Mutating a nanobody against the urease accessory protein UreD

The target was UreD, an accessory protein that helps urease acquire its nickel.

Target sequence, possibly a single domain: MTAAGVRATARIGARGDGRGGTSLPVLEGEGPLALRRTRASGSEARVMLVGAMSGPLGGDHFTVEATVAAGARLHVGSAAATIALPGQAKGEARYDVLLDVAAGGELRWLPEQLISAGGSELYVSTRIDLEPGARLVFREEQVLGRVGEEPGRLTSRLTLRIGGRAVLDQELACGPGAPGGWDGPAVLGGHRALGQLVVVRPEFEREPVRARLLGESAALTPLGGAAALVTALAPDALLLRRVLDEALSSLG

Starting nanobody: QVQLQESGGGLVQPGGSLTLSCAASGYISLFAIFGWFRQAPGKENEGVAAILRITGGTTYADSVKGRFTISRDNAKDTVYLRMNSLKPEDTAIYYCASSRGFFTSRANFAYWGQGTQVTVSS

A model of the two together, with the target as the first chain:
């Protein structure tokens, strides 16, 4: 990593292969954003984000784009947690995720957690654009600091549009240097892991998900149209993942 | 579009009690903080109490600690302010507000209700 920060873009493009499976005509890594196709079963293509496990550093600007065409099924995961770290370059790091899924396409976006390490400053922007009839499973997990460590400054924006209509637009901001409020840190309690699961299925239009609590600090919420959201807080990453996995399993 | 609607205001004698309700329509993140604010005539808007929807964690202005309780019912998308031991100084229009998501800053309350009048007088 250099004092000027690293700028990198990775791109994944998936489409049907004419035989009931999925081809990846676009699979382009760059610098610290390495992509590797891994073994998958059935009609799914599976891609692993490998790299950027000790970054982004301050001043870095990473972008990951995934486009899923009709008839394609894409699974994207990562090899390890992403750790935002301070660097020599001045300024906030940026991590942009741009996801596009056509009607009849399916994306499962299930990376490992993002850790906001002490001294880091990171802005994450995730934009998800779906055609009506697209399918999505999206998971995002943020851990505030490593064990025993003060968190870095993290801002995270998540937007979901279906057929051009905004369905979810949320921003989270945490850590030192964030604007203060009414004992905002106190209202968080001992929870240091935050997570969300967005599930979009056409079946939810006909049989909407019912809102329900998922334990003490998590809930399932229907969003307009074919979307559902799981929102969770947990004391640590292990408990958070357990809650999100159980919630996803309960949705079939 | 998110809309917030307060109810439960009214006239009450000093020492009395009153419970305000705030019902939300539209989607508000469970990471959101709901707050109650008040504005007395000729004074600036001041924060009264806040609650983080997902955990139920709360905070209060010093002037109301021990007398007011904020609570929520996430299934009904409703937040409450139970006010006990009311004083004439508590007379104000009370506003419900919600952030768009989790913030440690009070400046980012994005959604506001129309307000409900609370009057404490003999």
């Amino acid at each position: 990593m250099t004092a000027a920060g690293v700028r990198a873009t990775a791109r994944i493009g998936a489409r049907g292969d004419g035989r009931g499976g999925t081809s990846l005509p676009v699979l382009e890594g760059e610098g610290p954003l390495a992509l590797r196709r891994t073994r998958a079963s059935g009609s799914e293509a599976r891609v692993m984000l490998v790299g950027a496990m000790s970054g982004p550093l301050g001043g870095d600007h990473f972008t990951v784009e995934a486009t899923v065409a009709a008839g394609a099924r894409l699974h994207v995961g990562s090899a390890a947690a992403t750790i935002a770290l301070p660097g020599q370059a001045k300024g906030e790091a940026r991590y942009d995720v741009l996801l596009d899924v056509a009607a009849g396409g399916e994306l499962r976006w299930l990376p490992e957690q993002l850790i906001s390490a002490g001294g880091s400053e990171l802005y994450v922007s995730t934009r998800i654009d779906l055609e009506p009839g697209a399918r999505l499973v999206f998971r995002e997990e943020q851990v505030l600091g490593r064990v025993g460590e003060e968190p870095g400054r993290l801002t995270s924006r998540l937007t979901l549009r279906i057929g051009g209509r905004a369905v979810l637009d949320q921003e989270l901001a945490c850590g030192p240097g964030a604007p203060g409020g009414w004992d905002g840190p106190a209202v968080l309690g001992g929870h240091r892991a935050l997570g969300q699961l967005v599930v979009v299925r056409p079946e939810f239009e006909r049989e909407p998900v019912r809102a329900r609590l998922l334990g003490e600090s998590a809930a399932l919420t229907p969003l307009g149209g074919a979307a559902a959201l799981v929102t969770a807080l947990a004391p640590d990453a292990l408990l958070l993942r357990r809650v999100l996995d159980e919630a996803l399993s309960s949705l079939g | 579009q998110v809309q917030l609607q307060e109810s439960g205001g009214g006239l009450v004698q000093p020492g009395g009690s009153l419970t305000l309700s705030c019902a939300a329509s539209g989607y508000i993140s469970l990471f959101a903080i709901f707050g109650w604010f008040r504005q007395a005539p000729g004074k600036e808007n001041e924060g009264v109490a806040a609650i983080l929807r997902i955990t139920g964690g709360t905070t209060y202005a010093d002037s109301v600690k021990g007398r007011f309780t904020i609570s929520r019912d996430n299934a009904k998308d409703t937040v409450y302010l139970r006010m006990n031991s009311l004083k004439p100084e508590d007379t104000a229009i009370y506003y419900c507000a919600s952030s768009r998501g989790f913030f440690t800053s009070r400046a980012n309350f994005a959604y506001w209700g129309q307000g409900t009048q609370v009057t404490v007088s003999s």

The site comprised a strand around Leu172, a neighbouring sheet surface including Leu194, Thr231 and Leu233, and a loop running through Trp182 into a short helix bearing Val187 and Leu188. Numbering is sequential along each chain, with no antibody scheme; every residue named here above 122 belongs to the target, and the rest to the nanobody. All structures and binding effects described here were computed, not measured. Each variant was built on and compared with the template, the best design up to that point.

1. The first variant had tyrosine in place of Ala50 in CDR2 and glutamine in place of Ser105 in CDR3. The old residues lay against the target's Trp182 and Pro179, respectively. The result was a predicted loss, and the template was kept. The variant could not be placed reliably; tyrosine may have crowded Trp182, but neither mutation was tested alone.

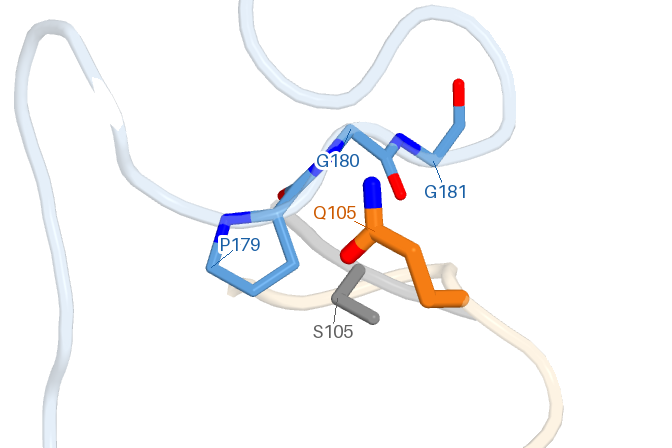
Glutamine in place of Ser105 near Pro179 and Gly181, overlaid on the earlier pose, with the old side chain gray, the new orange and target residues blue. Throughout, dashed lines are the polar contacts of just the one model drawn; the text goes by what most predictions agree on, which may be fewer bonds.

2. Valine went in place of CDR2's Ile54, which contacted Ser217, Thr231, Ala232 and Leu233, and alanine in place of Ser105, beside Pro179. Predicted binding was essentially unchanged, so neither was adopted. The shorter valine retained only Ser217 and Leu233, while alanine grazed Ala178 and Pro179. The missing contacts apparently mattered little in this template.

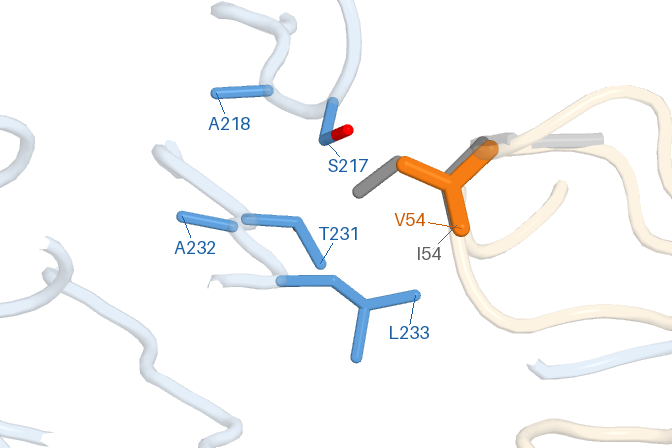
Valine in place of Ile54, with Ser217, Thr231 and Leu233.

3. Histidine in place of Leu30, a CDR1 residue resting on Ala219, was paired with lysine in place of Ser105, next to Pro179. Neither gain nor loss was predicted, and the template stayed. The pose was too uncertain to explain why.

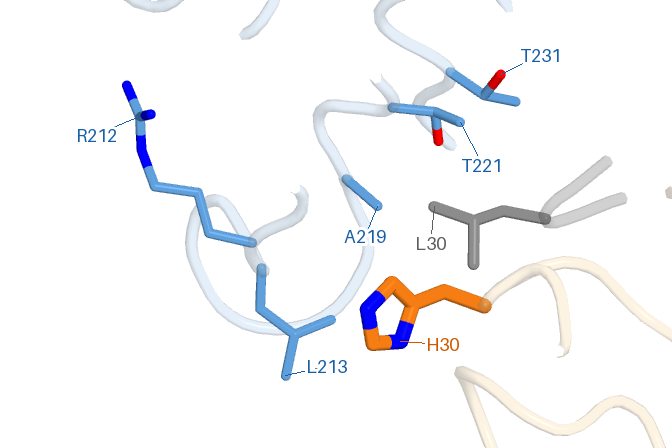
Histidine in place of Leu30, near Ala219, Thr221 and Thr231.

4. Next came leucine in place of Ile54, on the patch around Ser217 and Leu233, and methionine in place of CDR3's Phe103, which leaned on Ala173. A predicted gain made this the template. Leucine kept isoleucine's partners and added Ala218, whereas methionine only brushed Ala173, Asp183 and Gly184. Leucine branches farther from the backbone and may have fitted better, though the credit could not be divided.

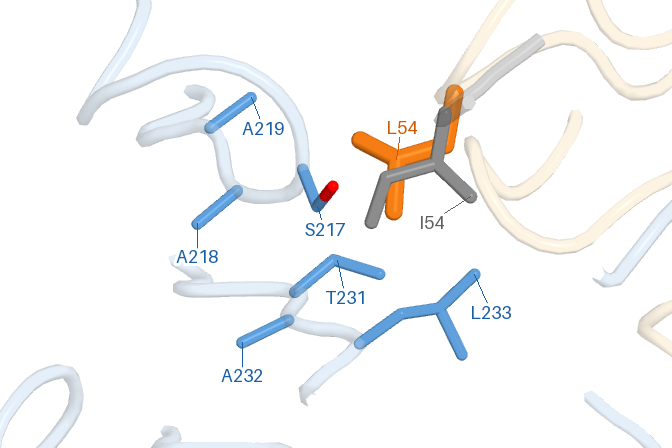
Leucine in place of Ile54, with Ser217, Ala218 and Leu233.

5. This variant put glycine in place of Ser105, by then against Ala178, and proline in place of Arg106, which had no persistent partner. Both were carried forward after a predicted gain. Glycine just reached Gly181 and proline made no lasting contact, although Met103 settled against Ala173. Glycine permits unusual backbone angles and proline restricts them, so the pair perhaps favored a useful CDR3 turn.

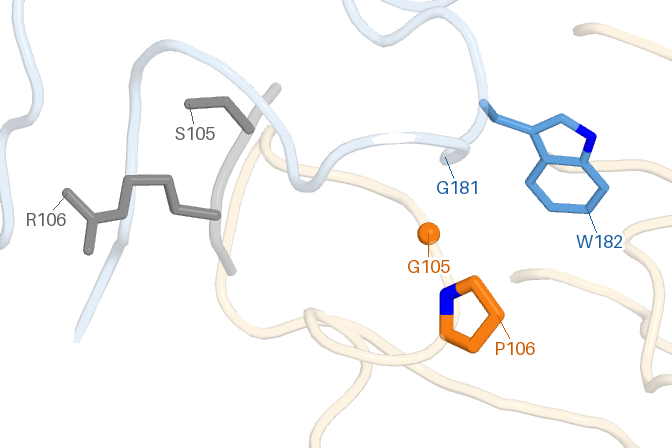
Glycine and proline in place of Ser105 and Arg106, near Gly181 and Trp182, with the old binder overlaid on the new pose.

6. In CDR2, valine went in place of Leu52, which lightly touched Val187, Leu188 and Leu233, and alanine in place of Leu54, which covered the patch from Ser217 to Leu233. The predicted loss was large, and both leucines stayed. No dependable pose emerged. Shortening both side chains plausibly removed too much nonpolar surface.

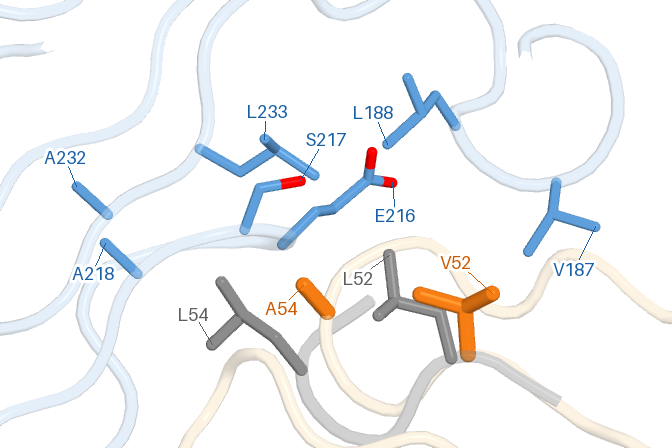
Valine and alanine in place of Leu52 and Leu54, near Val187, Leu188, Ser217 and Leu233.

7. Threonine in place of CDR1's Phe31 accompanied phenylalanine in place of Met103. Phe31 lay across Leu172, Leu194, Gln196 and Thr231 to Leu233, while Met103 met Ala173, Cys174, Pro176 and Gly177. A large predicted loss ruled the variant out. Its placement was uncertain, but small, polar threonine seemed a poor substitute for a ring covering so much greasy surface.

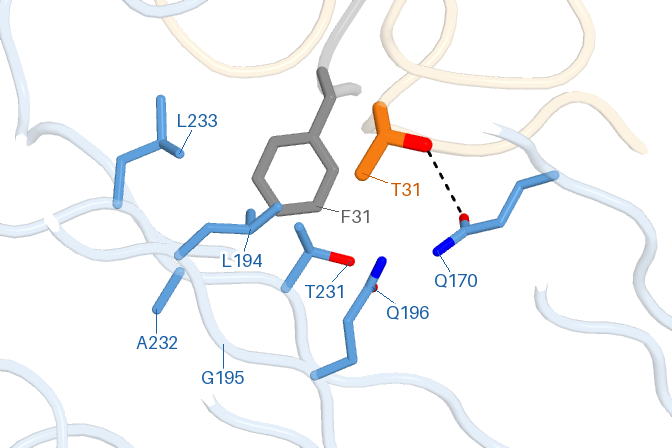
Threonine in place of Phe31, near Leu194, Gln196 and Leu233.

8. Phenylalanine in place of Met103, along Ala173 to Gly177, was now combined with lysine in place of CDR3's Arg100, which rested on Glu171. This gave a predicted gain and a new template. Lysine formed a salt bridge with Glu171 and a backbone hydrogen bond with Ala173. Phe103 lay on Ala173, Cys174, Gly175 and Gly177, and Phe102 gained a backbone bond to Gly175. CDR3 appeared to pair more fully with the target's strand, which also cast suspicion on Thr31 in variant 7.

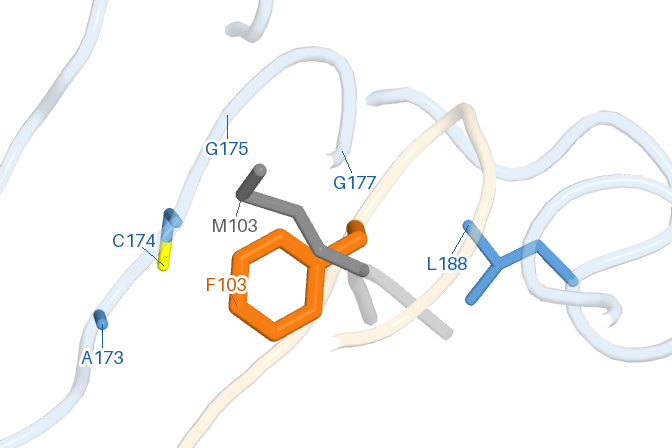
Phenylalanine in place of Met103, along Ala173 to Gly177, with the old binder overlaid on the new pose.

9. Isoleucine went in place of Leu54, on the Ser217 and Leu233 patch, and arginine in place of Gly105, whose backbone now hydrogen-bonded to Pro176 and Gly184. The pair was rejected with a large predicted loss. The pose shifted, and isoleucine reached only Ser217 and Leu233. Arginine lost glycine's bonds and sat on Pro179, near the target's Arg153, where repulsion between like charges may have added to the cost.

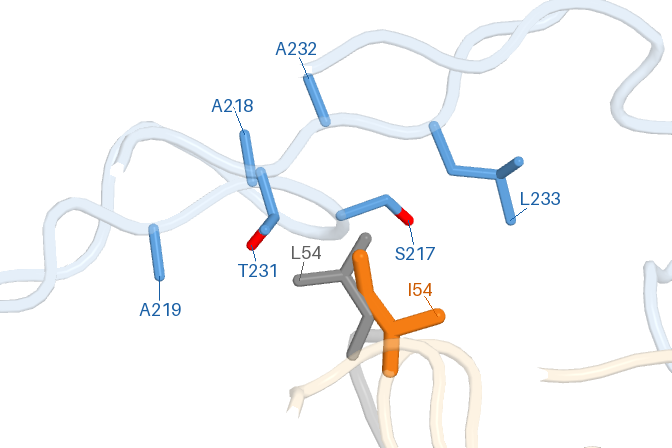
Isoleucine in place of Leu54, with Ser217, Ala218 and Leu233.

10. Glutamine in place of Phe31, the ring over Leu172 and Leu194, came with serine in place of Gly105, bonded to Pro176 and Gly184. A loss was predicted, leaving the template as it was. In a different pose, glutamine hydrogen-bonded to Thr221, Thr231 and the backbone of Ala219 and Leu229, while serine touched Pro179. These polar contacts seemingly could not repay the lost ring packing and backbone bonds.

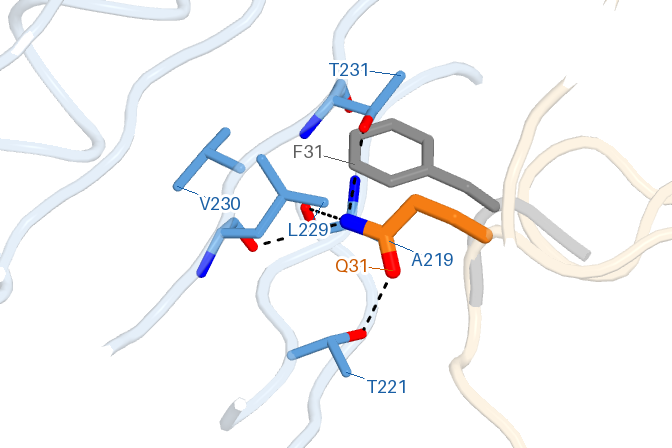
Glutamine in place of Phe31, near Ala219, Thr221, Leu229 and Thr231, with the old binder overlaid on the new pose.

11. Threonine again went in place of Phe31, on the Leu172 and Leu194 surface, with tyrosine in place of CDR2's Thr59, which contacted Val187 and hydrogen-bonded to Asp183. The outcome was a large predicted loss, and neither was kept. Thr31 reached only Leu172 and Thr231, tyrosine moved onto Gly181 and Trp182, and the Lys100 salt bridge disappeared. Every replacement of Phe31 had accompanied a loss, suggesting an anchoring role, although none was made alone.

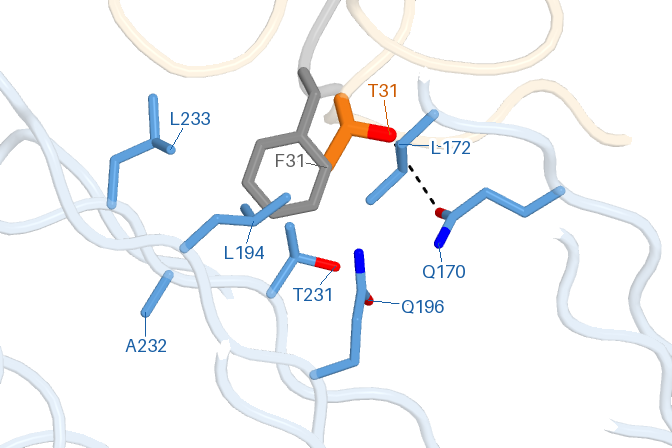
Threonine in place of Phe31, with Leu172, Leu194 and Thr231.

12. The sole mutation was isoleucine in place of Phe102, which touched Leu144, Leu188, His191, Leu194 and Leu233 and made backbone bonds to Ala173 and Gly175. It entered the template on a predicted gain. Isoleucine preserved those bonds but packed only against Leu188, so the contacts did not explain the gain. Its beta branching may have favored an extended backbone.

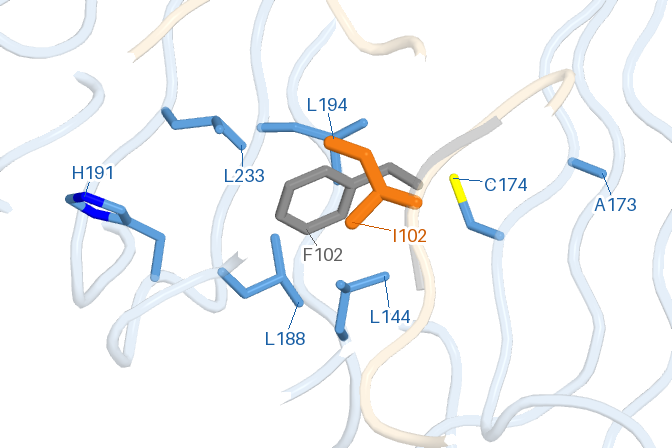
Isoleucine in place of Phe102, near Ala173, Leu188 and Leu194.

13. Arginine was tried in place of Pro106, which sat against Gly181 and Trp182 with a backbone bond to Ala178. Proline stayed, since a loss was predicted. Arginine merely skimmed Gly181 and Trp182, and the bonds from residue 106 to Ala178, Thr59 to Asp183 and Lys100 to Ala173 vanished. Proline's rigid ring had probably helped organize the loop.

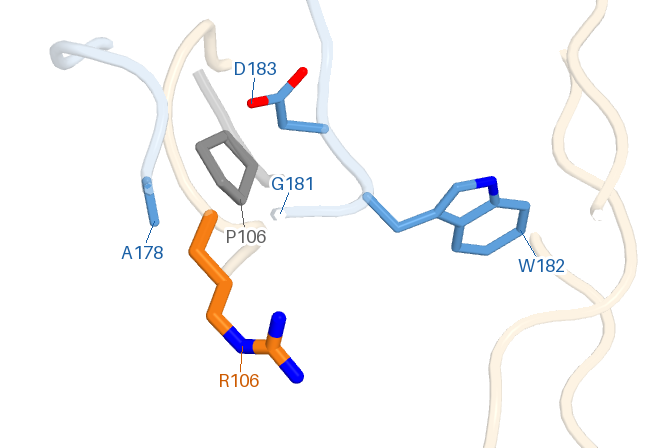
Arginine in place of Pro106, near Gly181 and Trp182, with the old binder overlaid on the new pose.

14. Tyrosine went in place of Gly105, the backbone partner of Pro176 and Gly184. This brought a large predicted loss and was discarded. The ring lay on Pro176 and Ala178, but glycine's bonds went, as did those from Lys100 to Ala173 and Pro106 to Ala178. Side chains here had been tolerated in variants 2 and 3, but the remodelled loop apparently left no room for one.

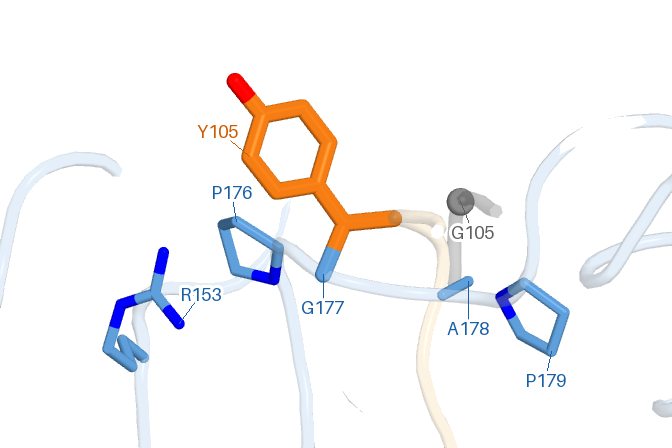
Tyrosine in place of Gly105, near Pro176 and Ala178, with the old binder overlaid on the new pose.

15. Arginine was put in place of CDR3's Ala107, whose backbone hydrogen-bonded to Trp182. The predicted loss left the template unchanged. Arginine found no stable partner, and Thr59 lost its bond to Asp183. The long side chain may have disturbed the turn while offering nothing in return.

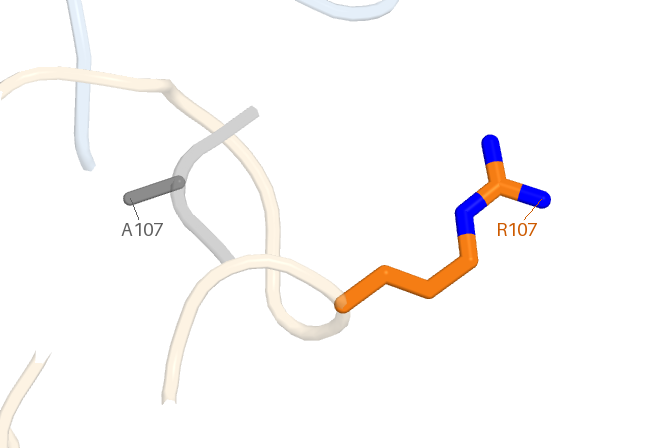
Arginine in place of Ala107, with no target residue close enough to draw.

The best design was variant 12, with a confidently modelled interface and a large predicted gain over the start. It carried Leu54, Lys100, Ile102, Gly105 and Pro106, with Phe103 restored.

Final sequence: QVQLQESGGGLVQPGGSLTLSCAASGYISLFAIFGWFRQAPGKENEGVAAILRLTGGTTYADSVKGRFTISRDNAKDTVYLRMNSLKPEDTAIYYCASSKGIFTGPANFAYWGQGTQVTVSS

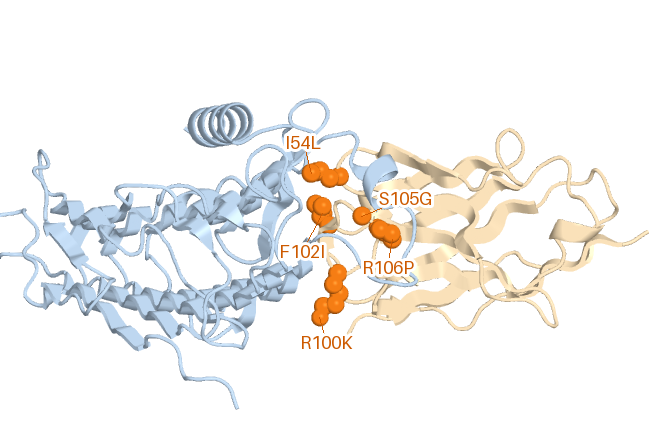
The final complex, with the target pale blue, the nanobody pale orange and side chains differing from the start as orange spheres.

Against UreD, the predictions favored nonpolar anchors beside a closely fitted CDR3 backbone. On the nanobody, they favored phenylalanine at 31 over the target's Leu172 and Leu194, leucine at 52 by Val187 and Leu188, and leucine at 54 by Ser217 and Leu233. Small Ala50 and Thr59 sat against Trp182, with Thr59 bonding to Asp183. In CDR3, the preferred residues were lysine at 100 facing Glu171, isoleucine at 102 and phenylalanine at 103 along Ala173 to Gly177, and a compact Gly105, Pro106 and Ala107 turn bonding to the target's loop through its backbone. The predictions argued against polar residues at 31, shrinking 52 and 54 together, and bulky or positively charged side chains in that turn once it had formed.